# Side-chain replacements in a nanobody against a Fructobacillus YciI family protein

The target, a YciI family protein from Fructobacillus: MYLILIELKDGVKTKERINKHHSWIKKNYDNGYFLIAGPLVDKKSSGMIIADIDSIQEINSIISQDEFYPNDANYEVHKMKANFIASNL

The starting nanobody, numbered sequentially along its chain: QVQLVESGGGSVQPGGSLRLSCVVSGYTLGIHGVGWFRQVPGKGLEWVSGIELFYDIPYYADSVKGRFTISQDNAKNTVYLQMNSLKPEDTAMYYCAAEEISYDPNPTYVYWGKGTQVTVSS

The predicted pose of the binder on its target:
Amino acid sequence: MYLILIELKDGVKTKERINKHHSWIKKNYDNGYFLIAGPLVDKKSSGMIIADIDSIQEINSIISQDEFYPNDANYEVHKMKANFIASNL
Amino acid sequence: QVQLVESGGGSVQPGGSLRLSCVVSGYTLGIHGVGWFRQVPGKGLEWVSGIELFYDIPYYADSVKGRFTISQDNAKNTVYLQMNSLKPEDTAMYYCAAEEISYDPNPTYVYWGKGTQVTVSS
């Protein structure tokens, strides 16, 4: 399981590019790869993704399909373990 | 089943201000954008302003730039349109509308409110 932190750079966020970014999130959510995705409401132009994927190579492949990849966003990737998951989510 | 309810319309003099609210309820997790449209009777809908909710990115029609400000309050699921320096030509029924995240990068406003009237006259 991976945590992906995304920060979009300034001056690149046209409506068309944002729509493609959202389509990429939706595709990977519907396919079961992204379990949780959303903005960091206290940090500008930033979002987080919890991905149910065990391979760093597969994570990097998925990230490479984002509209802002490679130079128009910063991606921070952490391998993580979910020790507790609430049943009411 | 997303529902949108506008409020804050009314009558003001030219140069006045109003703040419209759009409360978004129901299954809001897939909503990524809210827009404001206006309509004078017998004419088509005019897009006025929109906000991308995920990254908080505002957009404006040229006719309202510098006078209108769109914003959101995530805790209340509410989008605001602050309308300053109002002119008689801003008189219209104002509707908010919401976009769902989809595979199609060309957005379609799927959910619509019933509207709130704004009247600017002496």

All structures here are computed, and the effects on binding are predictions that no experiment has tested.

## Round 1: S102Q

Q: What happens when the binder's S102, in CDR3, becomes glutamine?

A: Predicted binding is essentially unchanged, and the starting design remains the baseline. Both residues hydrogen-bond to target S23 through the backbone, an interaction that need not depend on the side chain.

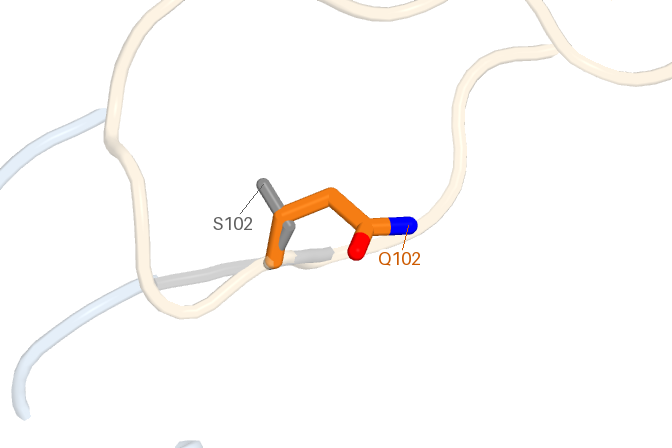
S102Q, with the old side chain gray and the new one orange; target residues are blue in close-ups, though none is near enough to appear here. Here and below, any dashes link polar atoms that lie close in one sampled model; the text goes by what most predictions agree on, which may be fewer bonds.

## Round 2: F54W/S102T

Q: How does the binder fare with tryptophan at 54 in CDR2 and threonine at 102?

A: The pair brings a large predicted gain and becomes the baseline. F54 rests against target H22 and P39, while W54 also reaches I25, A37 and G38. T102 only grazes target S23 and K26, without serine's backbone hydrogen bond. The broader ring plausibly covers more nonpolar surface, but neither replacement is tested alone, so the credit stays with the pair.

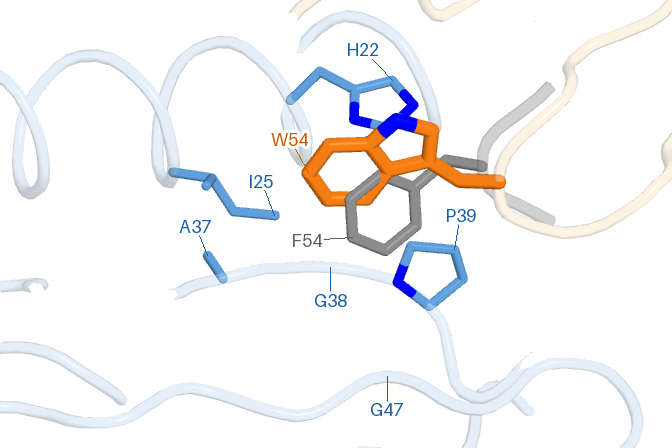
F54W with target H22, I25, A37, G38 and P39.

## Round 3: Y59R/Y109R

Q: What if arginines replace the binder's Y59 in CDR2 and Y109 in CDR3?

A: The result is a predicted loss, and both are dropped. Y59 lies against target T14 and K15. R59 keeps K15 and bonds to the backbone of K13, but leaves T14. Y109 brushes target K15, whereas R109 finds no lasting partner. Positive charge may sit poorly near these lysines, though the two effects cannot be separated.

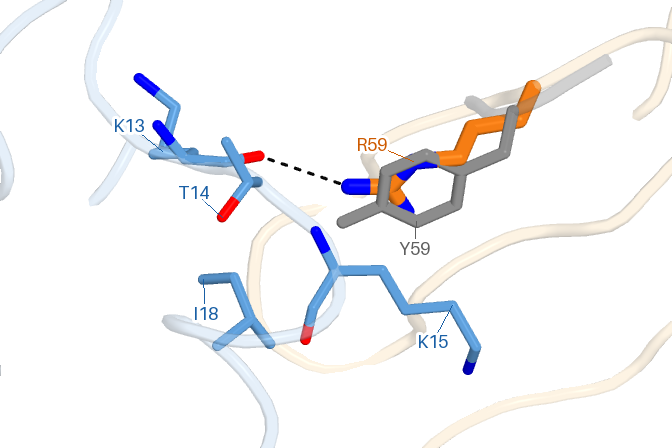
Y59R with target K13, T14, K15 and I18.

## Round 4: Y55F

Q: Does it matter if the binder's Y55, in CDR2, becomes phenylalanine?

A: Removing the hydroxyl causes a predicted loss, so tyrosine stays. Y55 nestles among target L8, I18, H21, S45 and S46 and hydrogen-bonds to H21. F55 keeps most of that packing but gives up the bond and S46. The binder's E52 also loses its bond to target H22, while binder H32 gains one. The hydroxyl may help position the loop.

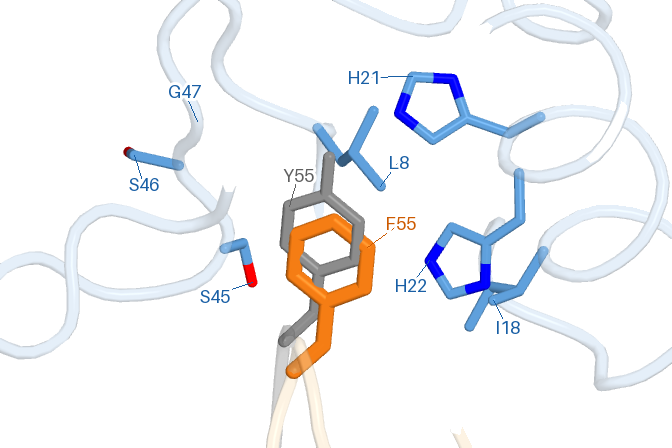
Y55F with target L8, I18, H21, S45 and S46.

## Round 5: W54G/I101Q

Q: What follows from glycine at binder position 54 and glutamine at 101 in CDR3?

A: A large predicted loss follows, and the baseline stands. W54 covers the target patch from H22 to P39, and I101 leans on target H22 and K26. The variant cannot be placed reliably, so its contacts are unknown. Removing a ring while making another contact polar probably sacrifices hydrophobic packing, but neither change can be singled out.

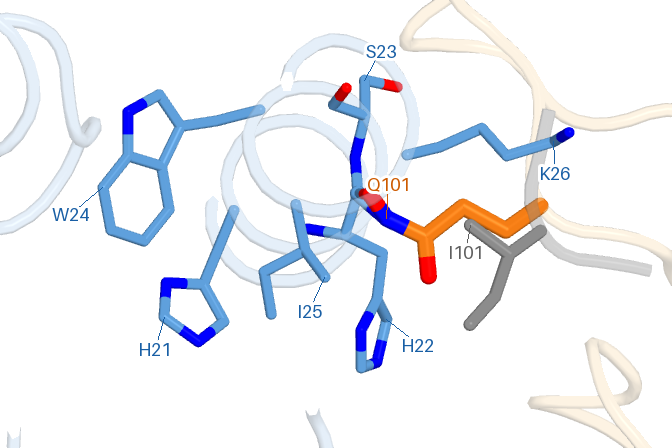
I101Q with target H22, S23, I25 and K26.

## Round 6: Y103E

Q: What does glutamate do in place of the binder's Y103 in CDR3?

A: It yields a predicted gain and joins the baseline. Like tyrosine, E103 makes a backbone hydrogen bond to target S23 and lies along K26, K27 and D30. However, it trades a hydrogen bond to D30 for a close approach of like charges. Attraction to the neighboring lysines may outweigh that repulsion, although no salt bridge appears.

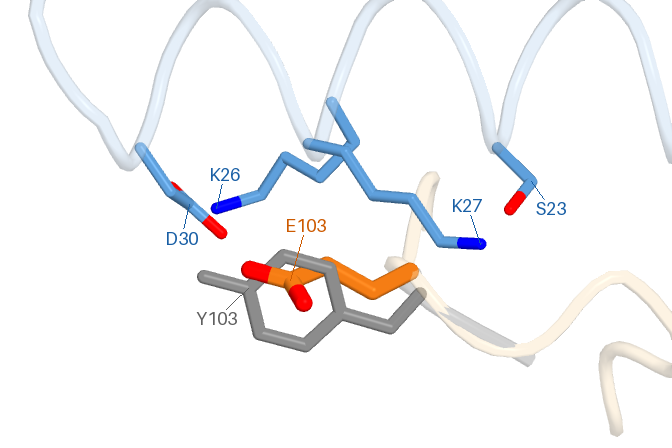
Y103E with target S23, K26, K27 and D30.

## Round 7: H32K

Q: How does lysine compare with the binder's H32 in CDR1?

A: The prediction is about level, and histidine is kept. Both residues touch target H22. K32 adds a hydrogen bond to target N19, while the binder's P107 loses contact with that same residue, so the changes may cancel.

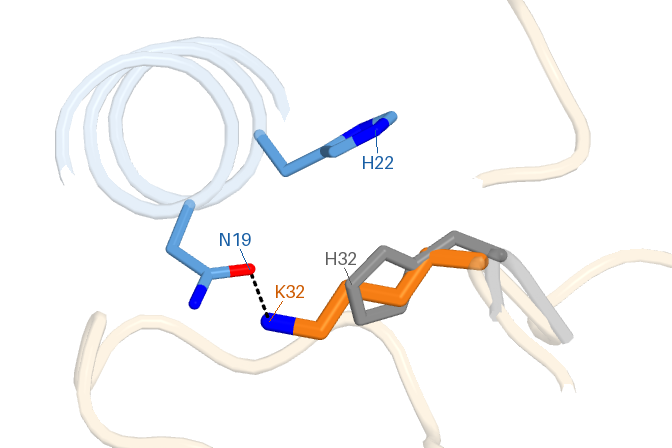
H32K with target N19 and H22.

## Round 8: Y55F

Q: With E103 now in the binder, what does phenylalanine at 55 do?

A: Again there is a predicted loss, and Y55 remains. This time F55 retains all of tyrosine's packing partners but lacks the hydrogen bond to target H21. The binder's W54 also slips away from target I25 and A37. That bond to H21 vanishes in both backgrounds, which suggests the hydroxyl matters.

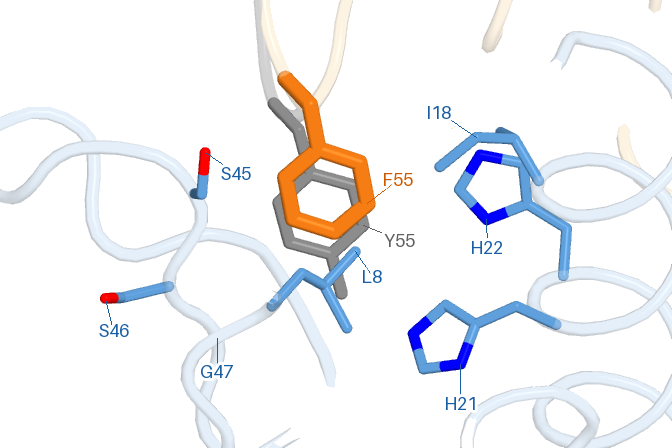
Y55F with target L8, I18, H21, S45 and S46.

## Round 9: T102R

Q: What comes of arginine in place of the binder's T102?

A: Predicted binding holds steady, and threonine stays. Either residue merely skims target H22, S23 and K26. Together with the glutamine result, this suggests that the side chain at 102 contributes little to the interface.

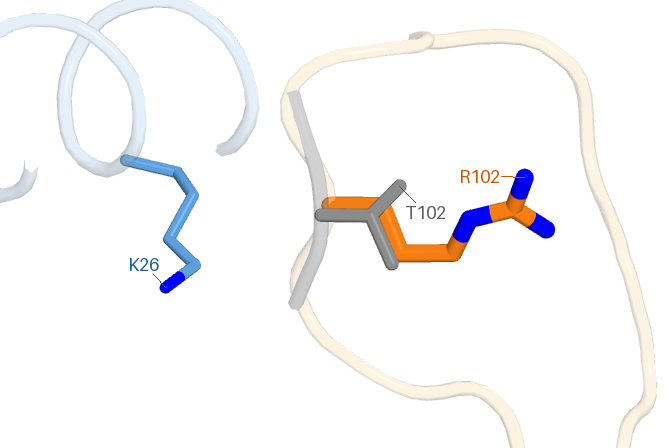
T102R with target K26.

## Round 10: Y55I

Q: How does isoleucine serve at binder position 55?

A: It produces a large predicted loss and is set aside. Of tyrosine's target partners, I55 keeps only I18, and the bond to H21 is gone. The binder's W54 also loses target A37 and G38. A short, branched side chain apparently cannot span the space that a ring fills.

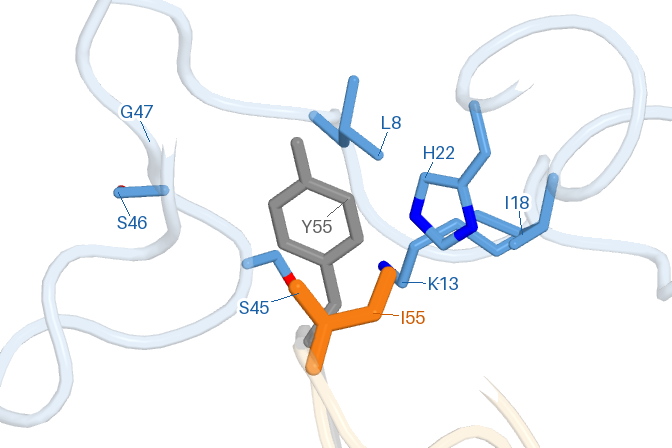
Y55I with target L8, I18, S45 and S46.

## Round 11: Y55K

Q: And what about lysine at binder position 55?

A: Here the predicted loss is large, and tyrosine is retained. The model settles on no trustworthy arrangement of the complex. Lysine has length but no flat ring, and its charge would probably be unwelcome beside target L8 and I18, where Y55 sits.

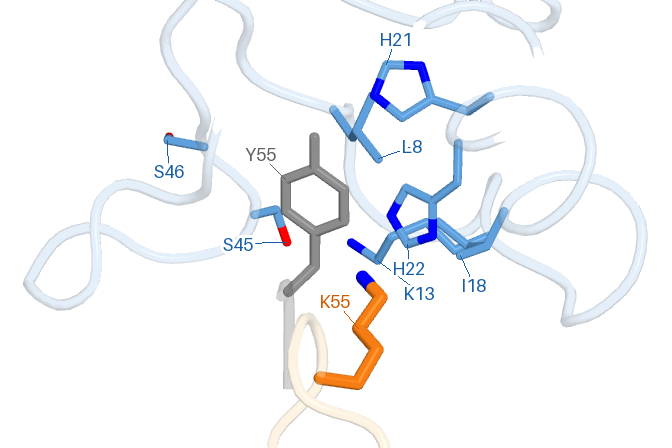
Y55K with target L8, I18, H21, S45 and S46.

## Round 12: D104Y

Q: What happens when the binder's D104, in CDR3, becomes tyrosine?

A: The design takes a predicted loss, so aspartate stays. D104 has only a glancing contact with target S23, whereas Y104 makes a backbone hydrogen bond to it. Binder T102 and P105 gain backbone bonds too, while binder E103 loses target K26. These contacts do not readily explain the result, though removing negative charge near a lysine-rich helix may contribute.

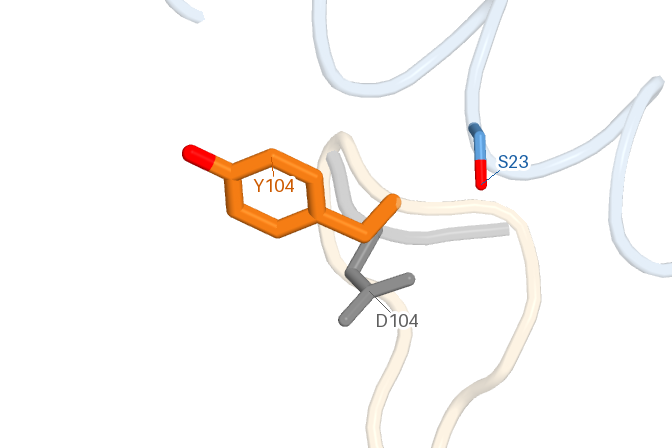
D104Y with target S23.

## Round 13: Y55S

Q: What is the effect of serine at binder position 55?

A: Serine leads to a large predicted loss and is discarded. The binding geometry becomes too uncertain to read. Serine has a hydroxyl, but presumably holds it too close to the backbone to mimic tyrosine's bond to target H21, and it has no ring to set against target L8 and I18.

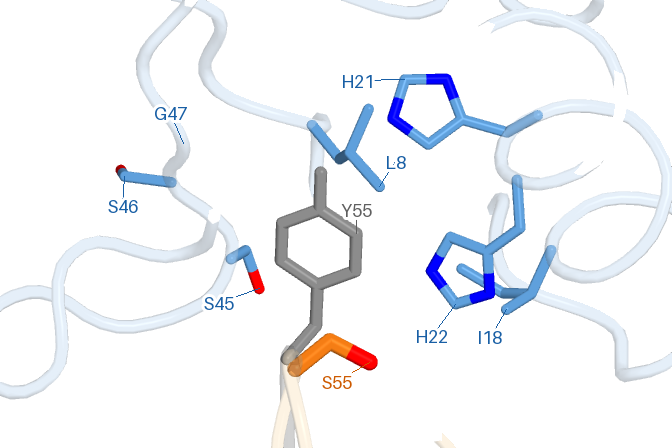
Y55S with target L8, I18, H21, S45 and S46.

## Round 14: E52G/P105N

Q: How do glycine at 52 in CDR2 and asparagine at 105 in CDR3 affect the binder?

A: Together they give a large predicted loss, and neither is kept. E52 touches target I18 and hydrogen-bonds to H22, while G52 holds on to neither. P105 rests on target K20 and S23. N105 touches N19 and K20 and forms hydrogen bonds involving the backbone with K20 and S23. The missing acid, the loss of proline's rigidity or both could be responsible.

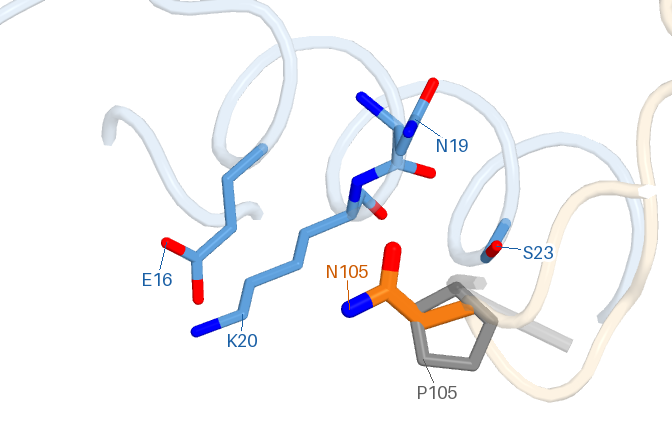
P105N with target N19, K20 and S23.

## Round 15: Y59G

Q: What if the binder's Y59 becomes glycine?

A: The outcome is a predicted loss, leaving the baseline as it is. In this baseline, Y59 hydrogen-bonds to the backbone of target K13 and lies against T14 and K15. Glycine maintains none of these contacts, and no others change, so the tyrosine side chain appears useful in its own right.

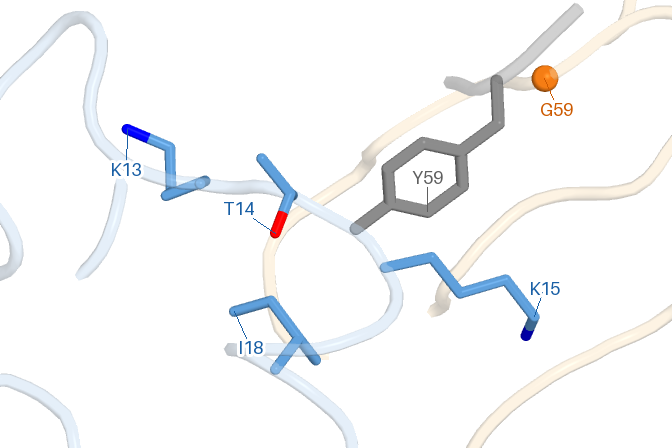
Y59G with target K13, T14 and K15.

## Round 16: E52D

Q: What does shortening the binder's E52 to aspartate do?

A: It delivers a predicted gain and is carried forward. Both acids touch target I18 and hydrogen-bond to H22, so the contacts alone do not explain the difference. The shorter side chain might make the same bond while giving up less flexibility.

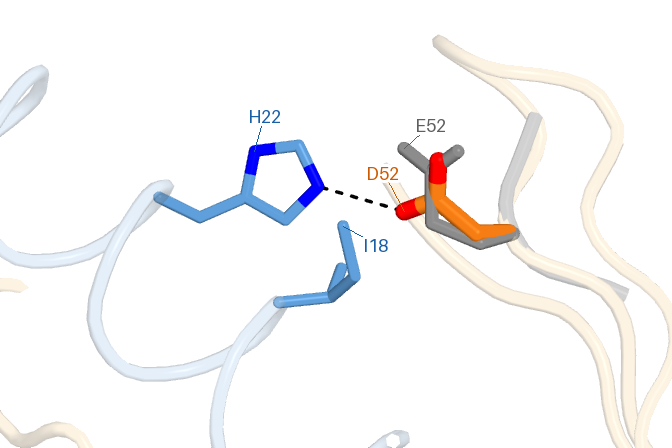
E52D with target I18 and H22.

## The resulting design

The best design carries E52D/F54W/S102T/Y103E, with a confidently modelled interface and a large predicted gain over the start.

Its sequence: QVQLVESGGGSVQPGGSLRLSCVVSGYTLGIHGVGWFRQVPGKGLEWVSGIDLWYDIPYYADSVKGRFTISQDNAKNTVYLQMNSLKPEDTAMYYCAAEEITEDPNPTYVYWGKGTQVTVSS

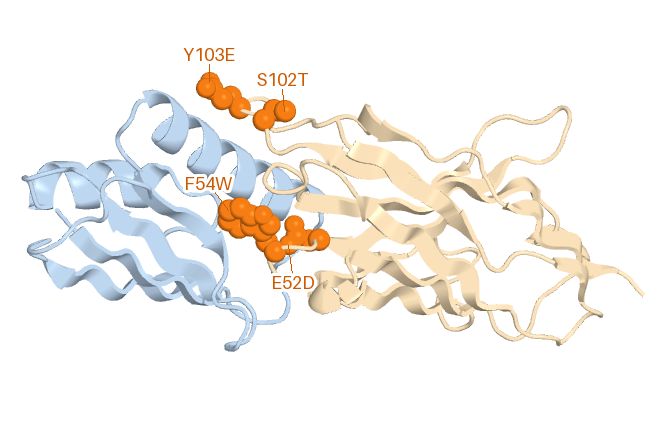
The whole final complex, with the target pale blue, the binder pale orange and the side chains that differ from the start as orange spheres.

## What this target wants from a binder

The predictions favor a CDR2 rich in aromatic rings. The clearest preference is tyrosine at 55, with its ring against target L8 and I18 and a hydrogen bond to H21. Tyrosine at 59 suits target K13 to K15. Tryptophan at 54 covers target H22, I25 and A37 to P39, although its predicted gain comes jointly with T102.

Acidic side chains are favored at two binder positions: aspartate at 52, bonded to target H22, and glutamate at 103, beside target K26 and K27. The design also retains I101 against target H22 and K26, and an untested salt bridge from E99 to target K15. Position 102 tolerates varied polar side chains, and 32 accepts histidine or lysine.

The predictions argue against phenylalanine at 55 and, more strongly, against isoleucine, lysine or serine there. They also disfavor glycine at 59, tyrosine at 104, and the pairs Y59R/Y109R, W54G/I101Q and E52G/P105N. Extra hydrogen bonds alone are a poor guide, since several variants acquire them and still show a predicted loss.